The target is a bacterial DUF3175 domain-containing protein.

Target sequence: MTKKDKWSQNVTLKSHALDLEKGVFTWKDPKKIANSLILSAENSTRRKGSIYQSAMSMLSFYINRAGKKLHQEQKDILNKAKDELRKLKEMNNL

Starting minibinder: MTEKERGQLDMFRRFLKVFRSQAIEEAEERKFNARKIRQVDAVIAELERLLEAGDPRDLPRIDALFSRLIDLALTPNQ

The predicted pose of the binder on its target:
Amino acid sequence: MTKKDKWSQNVTLKSHALDLEKGVFTWKDPKKIANSLILSAENSTRRKGSIYQSAMSMLSFYINRAGKKLHQEQKDILNKAKDELRKLKEMNNL
Amino acid sequence: MTEKERGQLDMFRRFLKVFRSQAIEEAEERKFNARKIRQVDAVIAELERLLEAGDPRDLPRIDALFSRLIDLALTPNQ
């Protein structure tokens, strides 16, 4: 199976889910961004503390590296997504 | 290798799962041309190779490749 085949399959079927219509870092809803990153992190670890730390690390890395290419409005949304991740961690006493 | 290096490799493996999926979705949404798709694909393939090998000497290159992946997704077609 080639990467082109995988791209086609992912784009056609799974990209029609609401959370996958656009790249997660372009979304406008901080809660949806945070929840999607949490779900993505769950595939890599079973410990809840590691899940939230992983999601936060991904978001922070993206913001730092996108930097100047990120419109200020989107940067504000992603920073609010950081706040949502912190709230989720606190709610789970992690 | 050190515990810090192991942790960084594990972090980047988790990044790859998310950022690869992101690159695919952005390619469709922004209608990347064939050249941009080849560039993204090459970066993802090299990241997969390096992270499978798991050599901590590659950590600076892995970091740089993720930065390039993000940059490709945020720049217009060339």

Every structure and effect on binding described here is a computed prediction, presumably a reasonable guess, and none has been measured.

## Round 1: I24Y + V40P

The affinity prediction for I24Y + V40P is a steep decline from the starting design, our first template. Binder Ile24 rests against target Trp7, while the binder's Val40 has no consistent partner, and the variant cannot be placed reliably on the target. Tyrosine may crowd Trp7, or proline may disrupt the binder's helix 2.

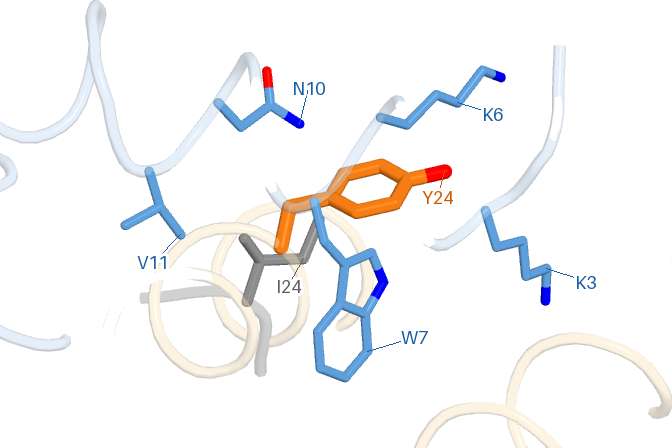
I24Y overlaid on the template's pose near target Trp7 and Val11, with the old side chain gray, the new one orange and target residues blue. Throughout, dashed lines are the polar contacts of just the one model drawn; a bond that most other predictions lack is treated as absent in the text.

## Round 2: E25V + E26I

If we introduce E25V + E26I, we can expect much looser binding. Binder Glu25 lies against target Leu20, and the neighboring Glu26 grazes target Gly23 and Thr26. With both replaced by branched hydrophobic residues, no convincing binding mode emerges, and we cannot tell which mutation is responsible.

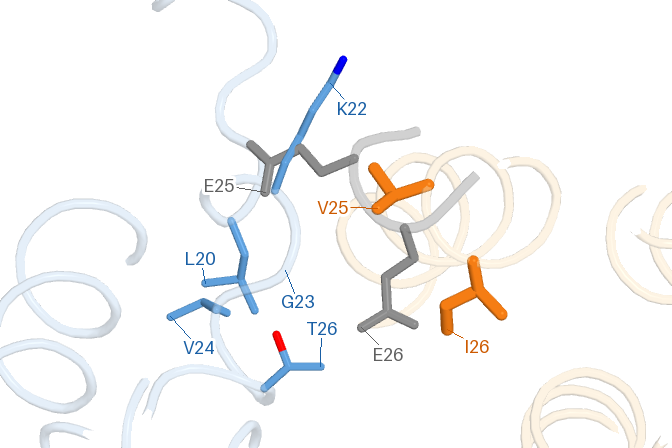
E25V + E26I beside target Leu20, Gly23 and Thr26.

## Round 3: I70Y

If the binder is given I70Y, it is predicted to bind the target far worse. Ile70, on the binder's helix 3, nestles among target Phe61, Tyr62, Arg65 and Ala66. The variant has no dependable pose, suggesting that this site cannot accommodate a long ring with a polar tip.

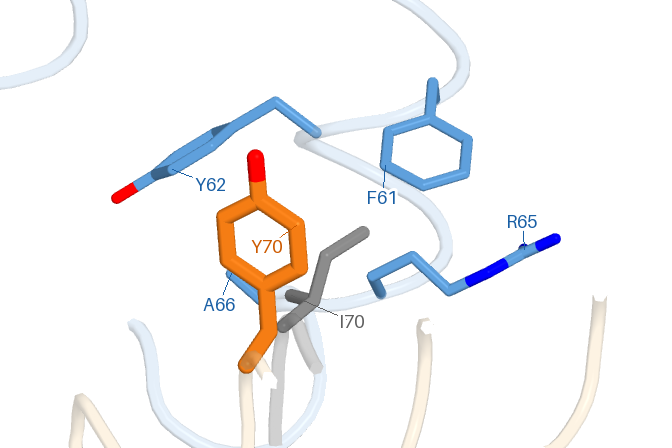
I70Y among target Phe61, Tyr62, Arg65 and Ala66.

## Round 4: F15S + Q22W

The short version for F15S + Q22W: much worse predicted binding. On the binder's helix 1, Phe15 covers target Ser57, Met58 and Phe61, while binder Gln22 touches target Gly23 and Phe25 and hydrogen bonds to the backbone of target Val24. Serine gives up hydrophobic surface and tryptophan gives up the amide, and either loss could explain why the variant's placement becomes uncertain.

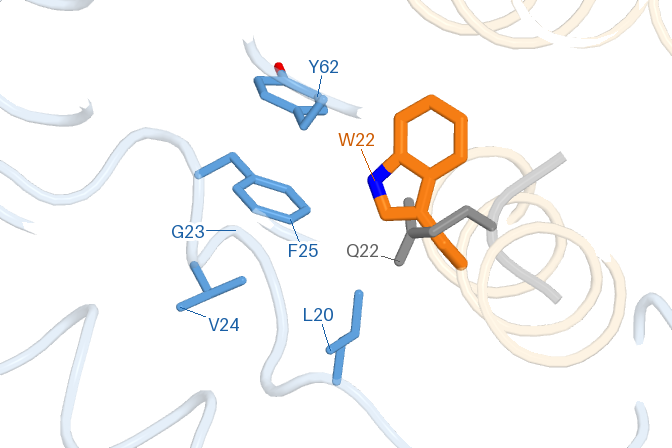
Q22W beside target Gly23, Val24 and Phe25.

## Round 5: F15L + F19Y

For the F15L + F19Y variant, the interface is predicted to bind worse. Binder Leu15 keeps target Met58 and Phe61 but misses Ser57, and binder Tyr19 keeps target Phe25 while trading Phe61 for Tyr62. The pose shifts, costing the binder's Gln22 its hydrogen bond, and new contacts from its Met11 and Arg14 apparently do not compensate.

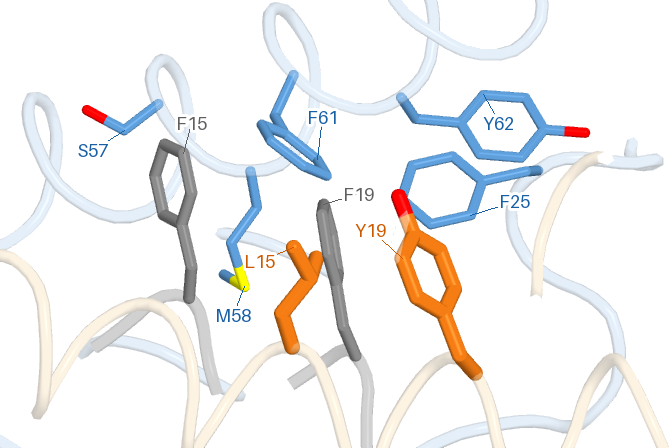
F15L + F19Y against target Phe25, Met58, Phe61 and Tyr62.

## Round 6: F12W + E29Y

Predicted affinity for F12W + E29Y shows no real departure from the template. Binder Trp12 leans on target Phe61 as phenylalanine does, while binder Tyr29 lets go of target Lys22. Both changes seem tolerated, though their effects could be cancelling out. Neither is kept.

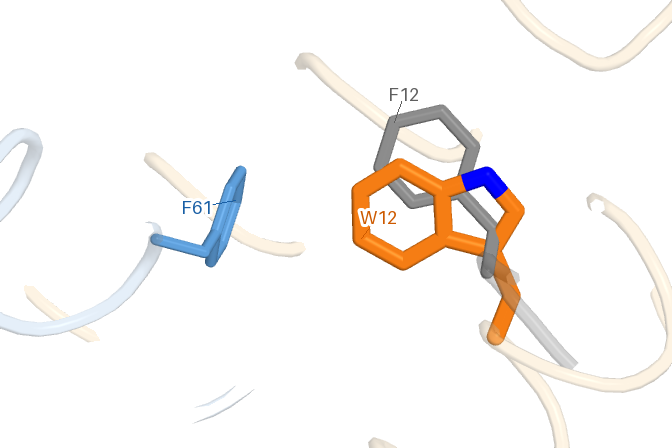
F12W next to target Phe61.

## Round 7: I24L + T75Y

If we introduce I24L + T75Y, the prediction is far looser binding. In the template, binder Ile24 meets target Trp7, and Thr75, in the binder's terminal loop, meets target Lys69. The variant settles into no trustworthy arrangement, so its contacts cannot tell us whether leucine's shape or tyrosine's bulk is at fault.

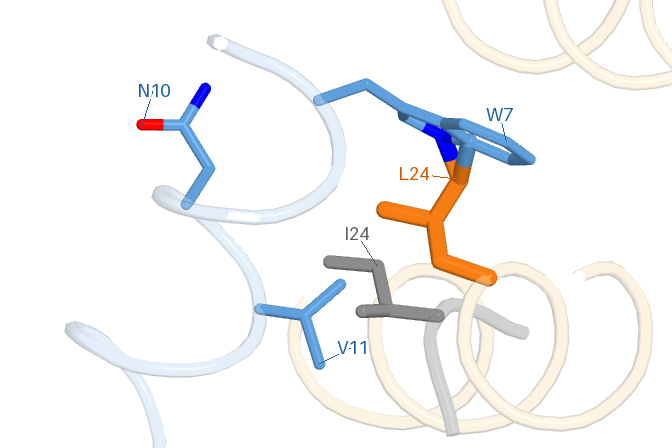
I24L near target Trp7, Asn10 and Val11.

## Round 8: E25Q

Given E25Q, the binder is expected to bind much as before. Its new Gln25 leaves target Leu20 for Glu21 and Lys22, hydrogen bonding to the lysine's backbone. The negative charge looks dispensable here, but the amide brings no evident advantage, and the template stands.

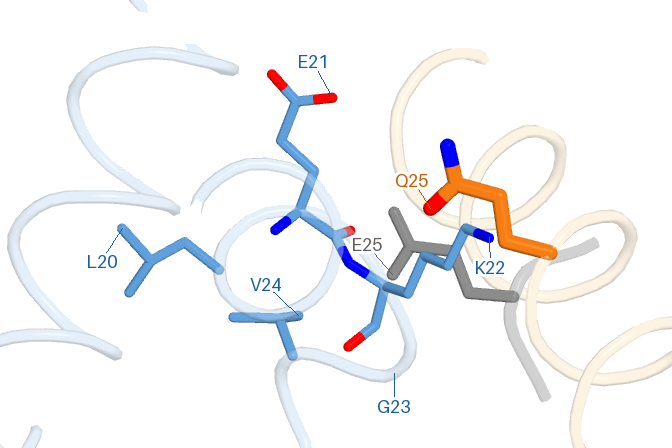
E25Q beside target Leu20, Glu21 and Lys22.

## Round 9: F15R + R20L

The short version for F15R + R20L: far worse predicted binding. A charged arginine replaces the binder ring that covers target Met58 and Phe61, and no reliable complex is found. Binder Arg20 has no lasting contact in the template, so F15R is the likelier culprit, although the pair does not isolate it.

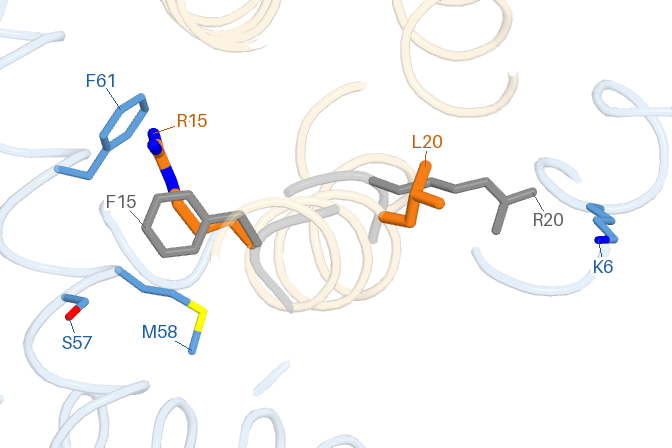
F15R + R20L overlaid on the template's pose, with target Lys6, Met58 and Phe61.

## Round 10: Q22M + E29L

For Q22M + E29L, the modelled interface binds much worse. Methionine cannot reproduce binder Gln22's hydrogen bond to the target Val24 backbone, and leucine removes the binder's Glu29 charge beside target Lys22. Losing these polar groups may be why the pose is no longer well defined.

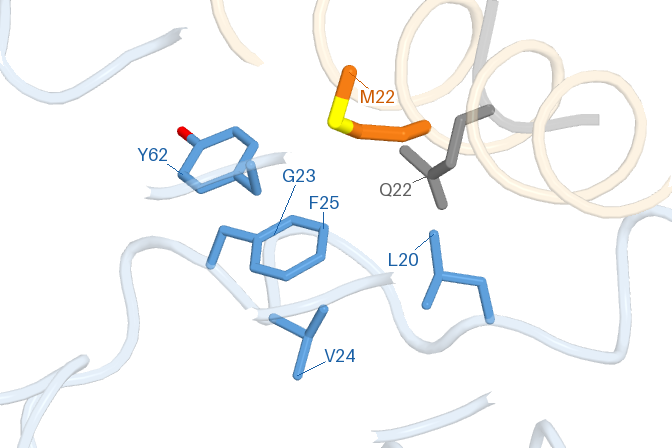
Q22M beside target Gly23, Val24 and Phe25.

## Round 11: F19M

The affinity prediction for F19M is an improvement over the template. Binder Phe19 touches target Phe25 and Phe61, whereas the methionine touches Phe25 and Tyr62. Its neighbors adjust: binder Phe15 gains target Phe25, and binder Met11 takes over from Val18 against target Met58.

The tyrosine in round 5 reaches the same partners, so contact with target Tyr62 is probably not the whole story. A flexible side chain may simply let this hydrophobic cluster fit better. F19M joins the template.

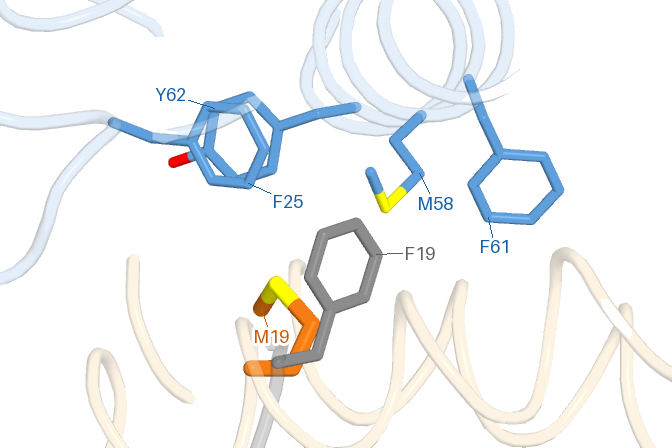
F19M among target Phe25, Met58, Phe61 and Tyr62.

## Round 12: G7D + I24M

If we introduce G7D + I24M, we can expect tighter binding. Where glycine has no regular partner, binder Asp7 forms a salt bridge with target Arg46. Binder Met24 gives up isoleucine's contacts with target Trp7 and Val11. Elsewhere, binder Glu3 pairs with target Arg47, and binder Ser21 hydrogen bonds to the target Gly23 backbone. Better charge matching is a plausible reason, but neither mutation can claim the gain alone. Both are carried forward.

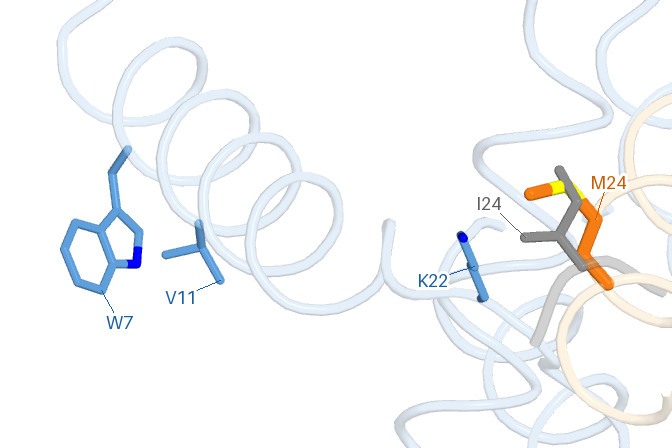
I24M with target Trp7, Val11 and Lys22.

## Round 13: S21T

If the binder is given S21T, it is predicted to bind worse. The serine's hydrogen bond to target Gly23 disappears, and threonine only skims that loop, perhaps because its extra methyl group gets in the way. New binder contacts with target Trp7 and Val11 do not appear to make up the difference.

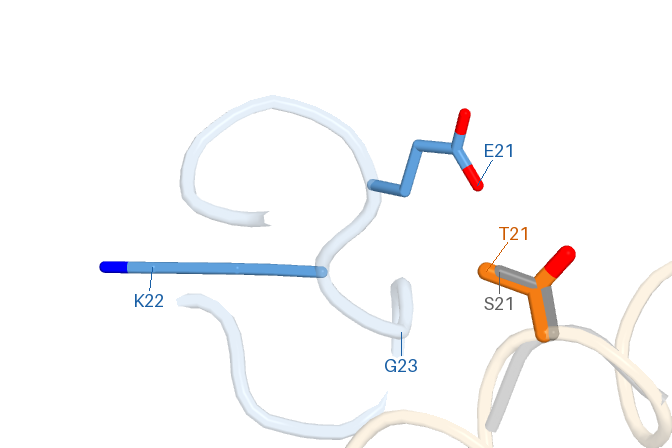
S21T near target Glu21, Lys22 and Gly23, with the template overlaid on the new pose.

## Round 14: D63N

The short version for D63N: little expected change in binding. Binder Asn63 stays against target Phe61 and replaces aspartate's salt bridge to target Arg65 with a hydrogen bond. A neutral polar partner seems sufficient, though the template keeps its aspartate.

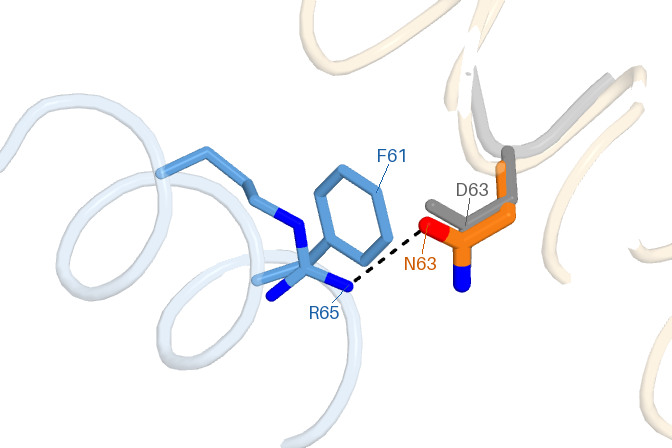
D63N beside target Phe61 and Arg65.

## Round 15: R6Q + Q22I

For the R6Q + Q22I variant, the interface is expected to bind far worse. Removing binder Arg6 should relieve repulsion from target Arg46. However, binder Ile22 retains only packing against target Phe25, losing glutamine's hydrogen bonds to the backbone of target Val24 and Phe25, and binder Met19 loses touch with that same phenylalanine. This points toward Q22I without proving it.

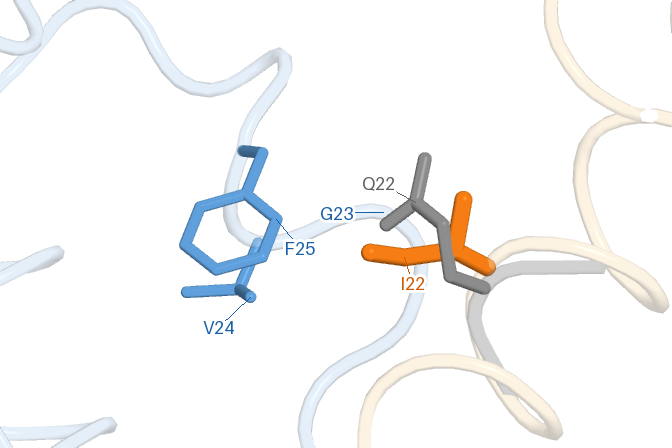
Q22I near target Gly23, Val24 and Phe25, with the template overlaid on the new pose.

## Round 16: L74Y

Predicted affinity for L74Y declines from the template. Binder Leu74 sits against target Ala66 and Lys69. Tyrosine keeps the lysine and hydrogen bonds to target Tyr62, but leaves the alanine, while binder Thr75 and Ser21 lose their contacts too. The new bond seems a poor exchange for leucine's fit.

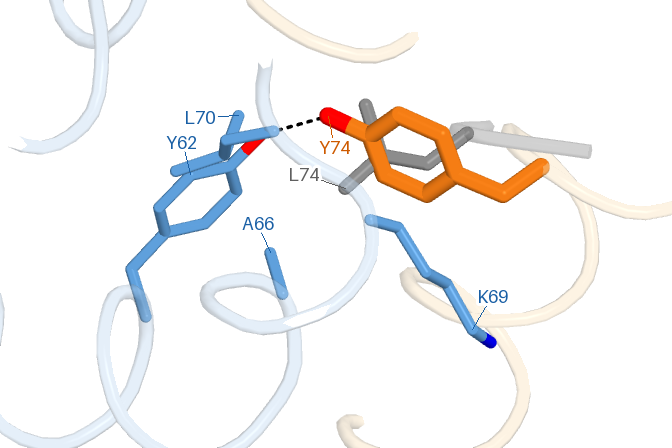
L74Y among target Tyr62, Ala66 and Lys69.

## Round 17: S21W

If we introduce S21W, we can expect looser binding. Binder Trp21 lies against target Lys22, which binder Glu25 no longer touches, and serine's bond to the target Gly23 backbone is gone. Together with S21T, this suggests that the loop suits a small hydrogen bond donor.

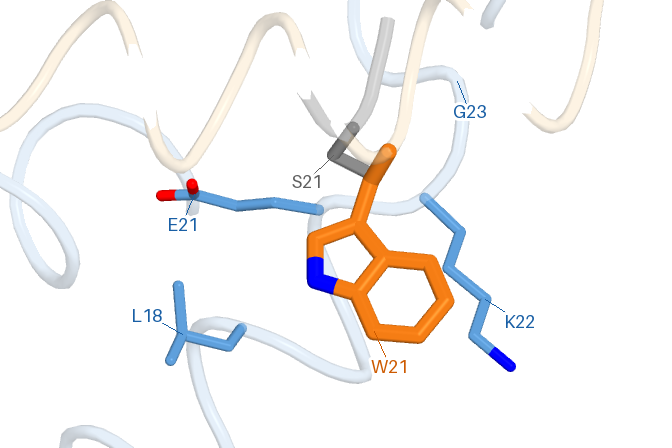
S21W beside target Glu21, Lys22 and Gly23.

## Round 18: D7E + D63K

Given D7E + D63K, the binder is predicted to bind far worse. Its Glu7 keeps aspartate's charge but not the salt bridge to target Arg46. Its Lys63 loses the bridge to target Arg65 and hardly reaches target Phe61. Since asparagine is tolerated there, like-charge repulsion may matter more than the missing acid, though D7E could also contribute.

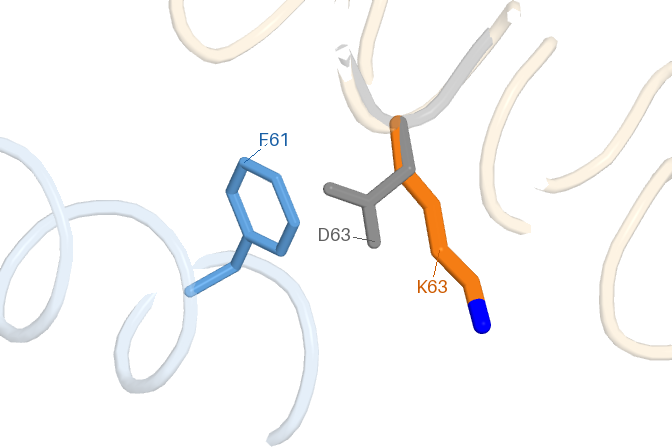
D63K near target Phe61, with the template overlaid on the new pose.

## Round 19: R14A + E25V

The short version for R14A + E25V: much better predicted binding. Binder Arg14 hydrogen bonds to the target Ala41 backbone, whereas the alanine tucks against target Met58. Binder Val25 keeps glutamate's contacts with target Lys22 and Gly23. Nearby, binder Asp7 switches from target Arg46 to Arg47, and the binder's Asp10 gains a backbone hydrogen bond with target Ser44.

Removing a long, positive side chain may let helix 1 sit more comfortably, but the two mutations are not tested separately. E25V also appears in round 2, so that setback may reflect E26I or the earlier template. Both mutations are kept.

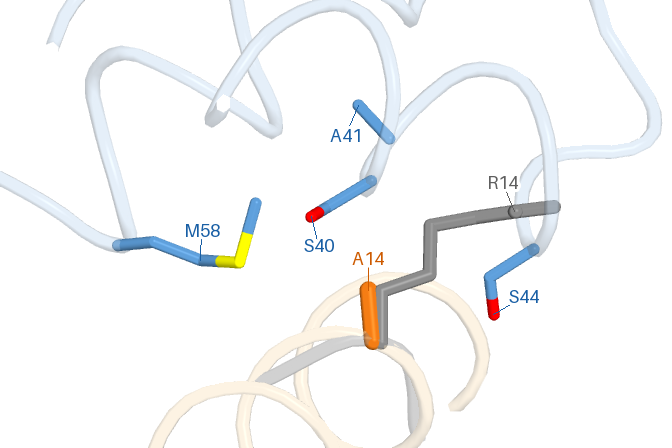
R14A near target Ala41, Ser44 and Met58, with the previous template overlaid on the new pose.

## What this target wants

The best design overall carries G7D + R14A + F19M + I24M + E25V and is predicted to bind far better than the start, with a confidently modelled interface.

Final sequence: MTEKERDQLDMFRAFLKVMRSQAMVEAEERKFNARKIRQVDAVIAELERLLEAGDPRDLPRIDALFSRLIDLALTPNQ

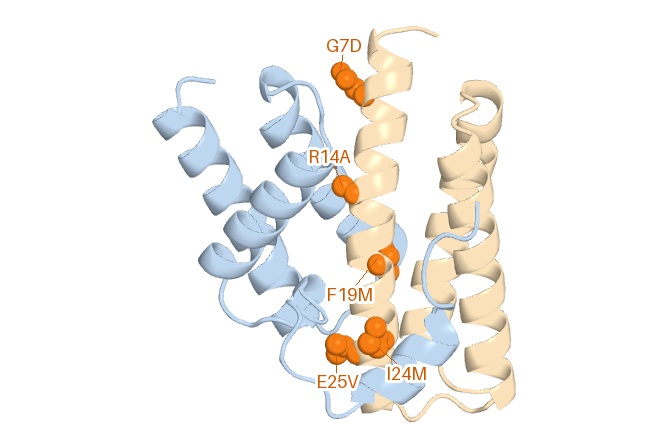
The final complex, with the target pale blue, the binder pale orange and side chains that differ from the start as orange spheres.

The predictions favor a hydrophobic center, with binder Phe15, a flexible Met19 and probably a small Ala14 against target Phe25, Met58, Phe61 and Tyr62. On the binder's helix 3, they favor aliphatic Ile70 and Leu74 over tyrosine.

Around that center, they favor binder Ser21 and Gln22 for hydrogen bonding to the target's loop backbone, acidic binder residues such as Asp7 facing target Arg46 and Arg47, and an acid or amide at binder position 63 beside target Arg65. They argue against enlarging binder Ser21. With less certainty, because the mutations come in pairs, they also argue against replacing binder Phe15 or Gln22, putting a positive charge at position 63, or placing proline in helix 2.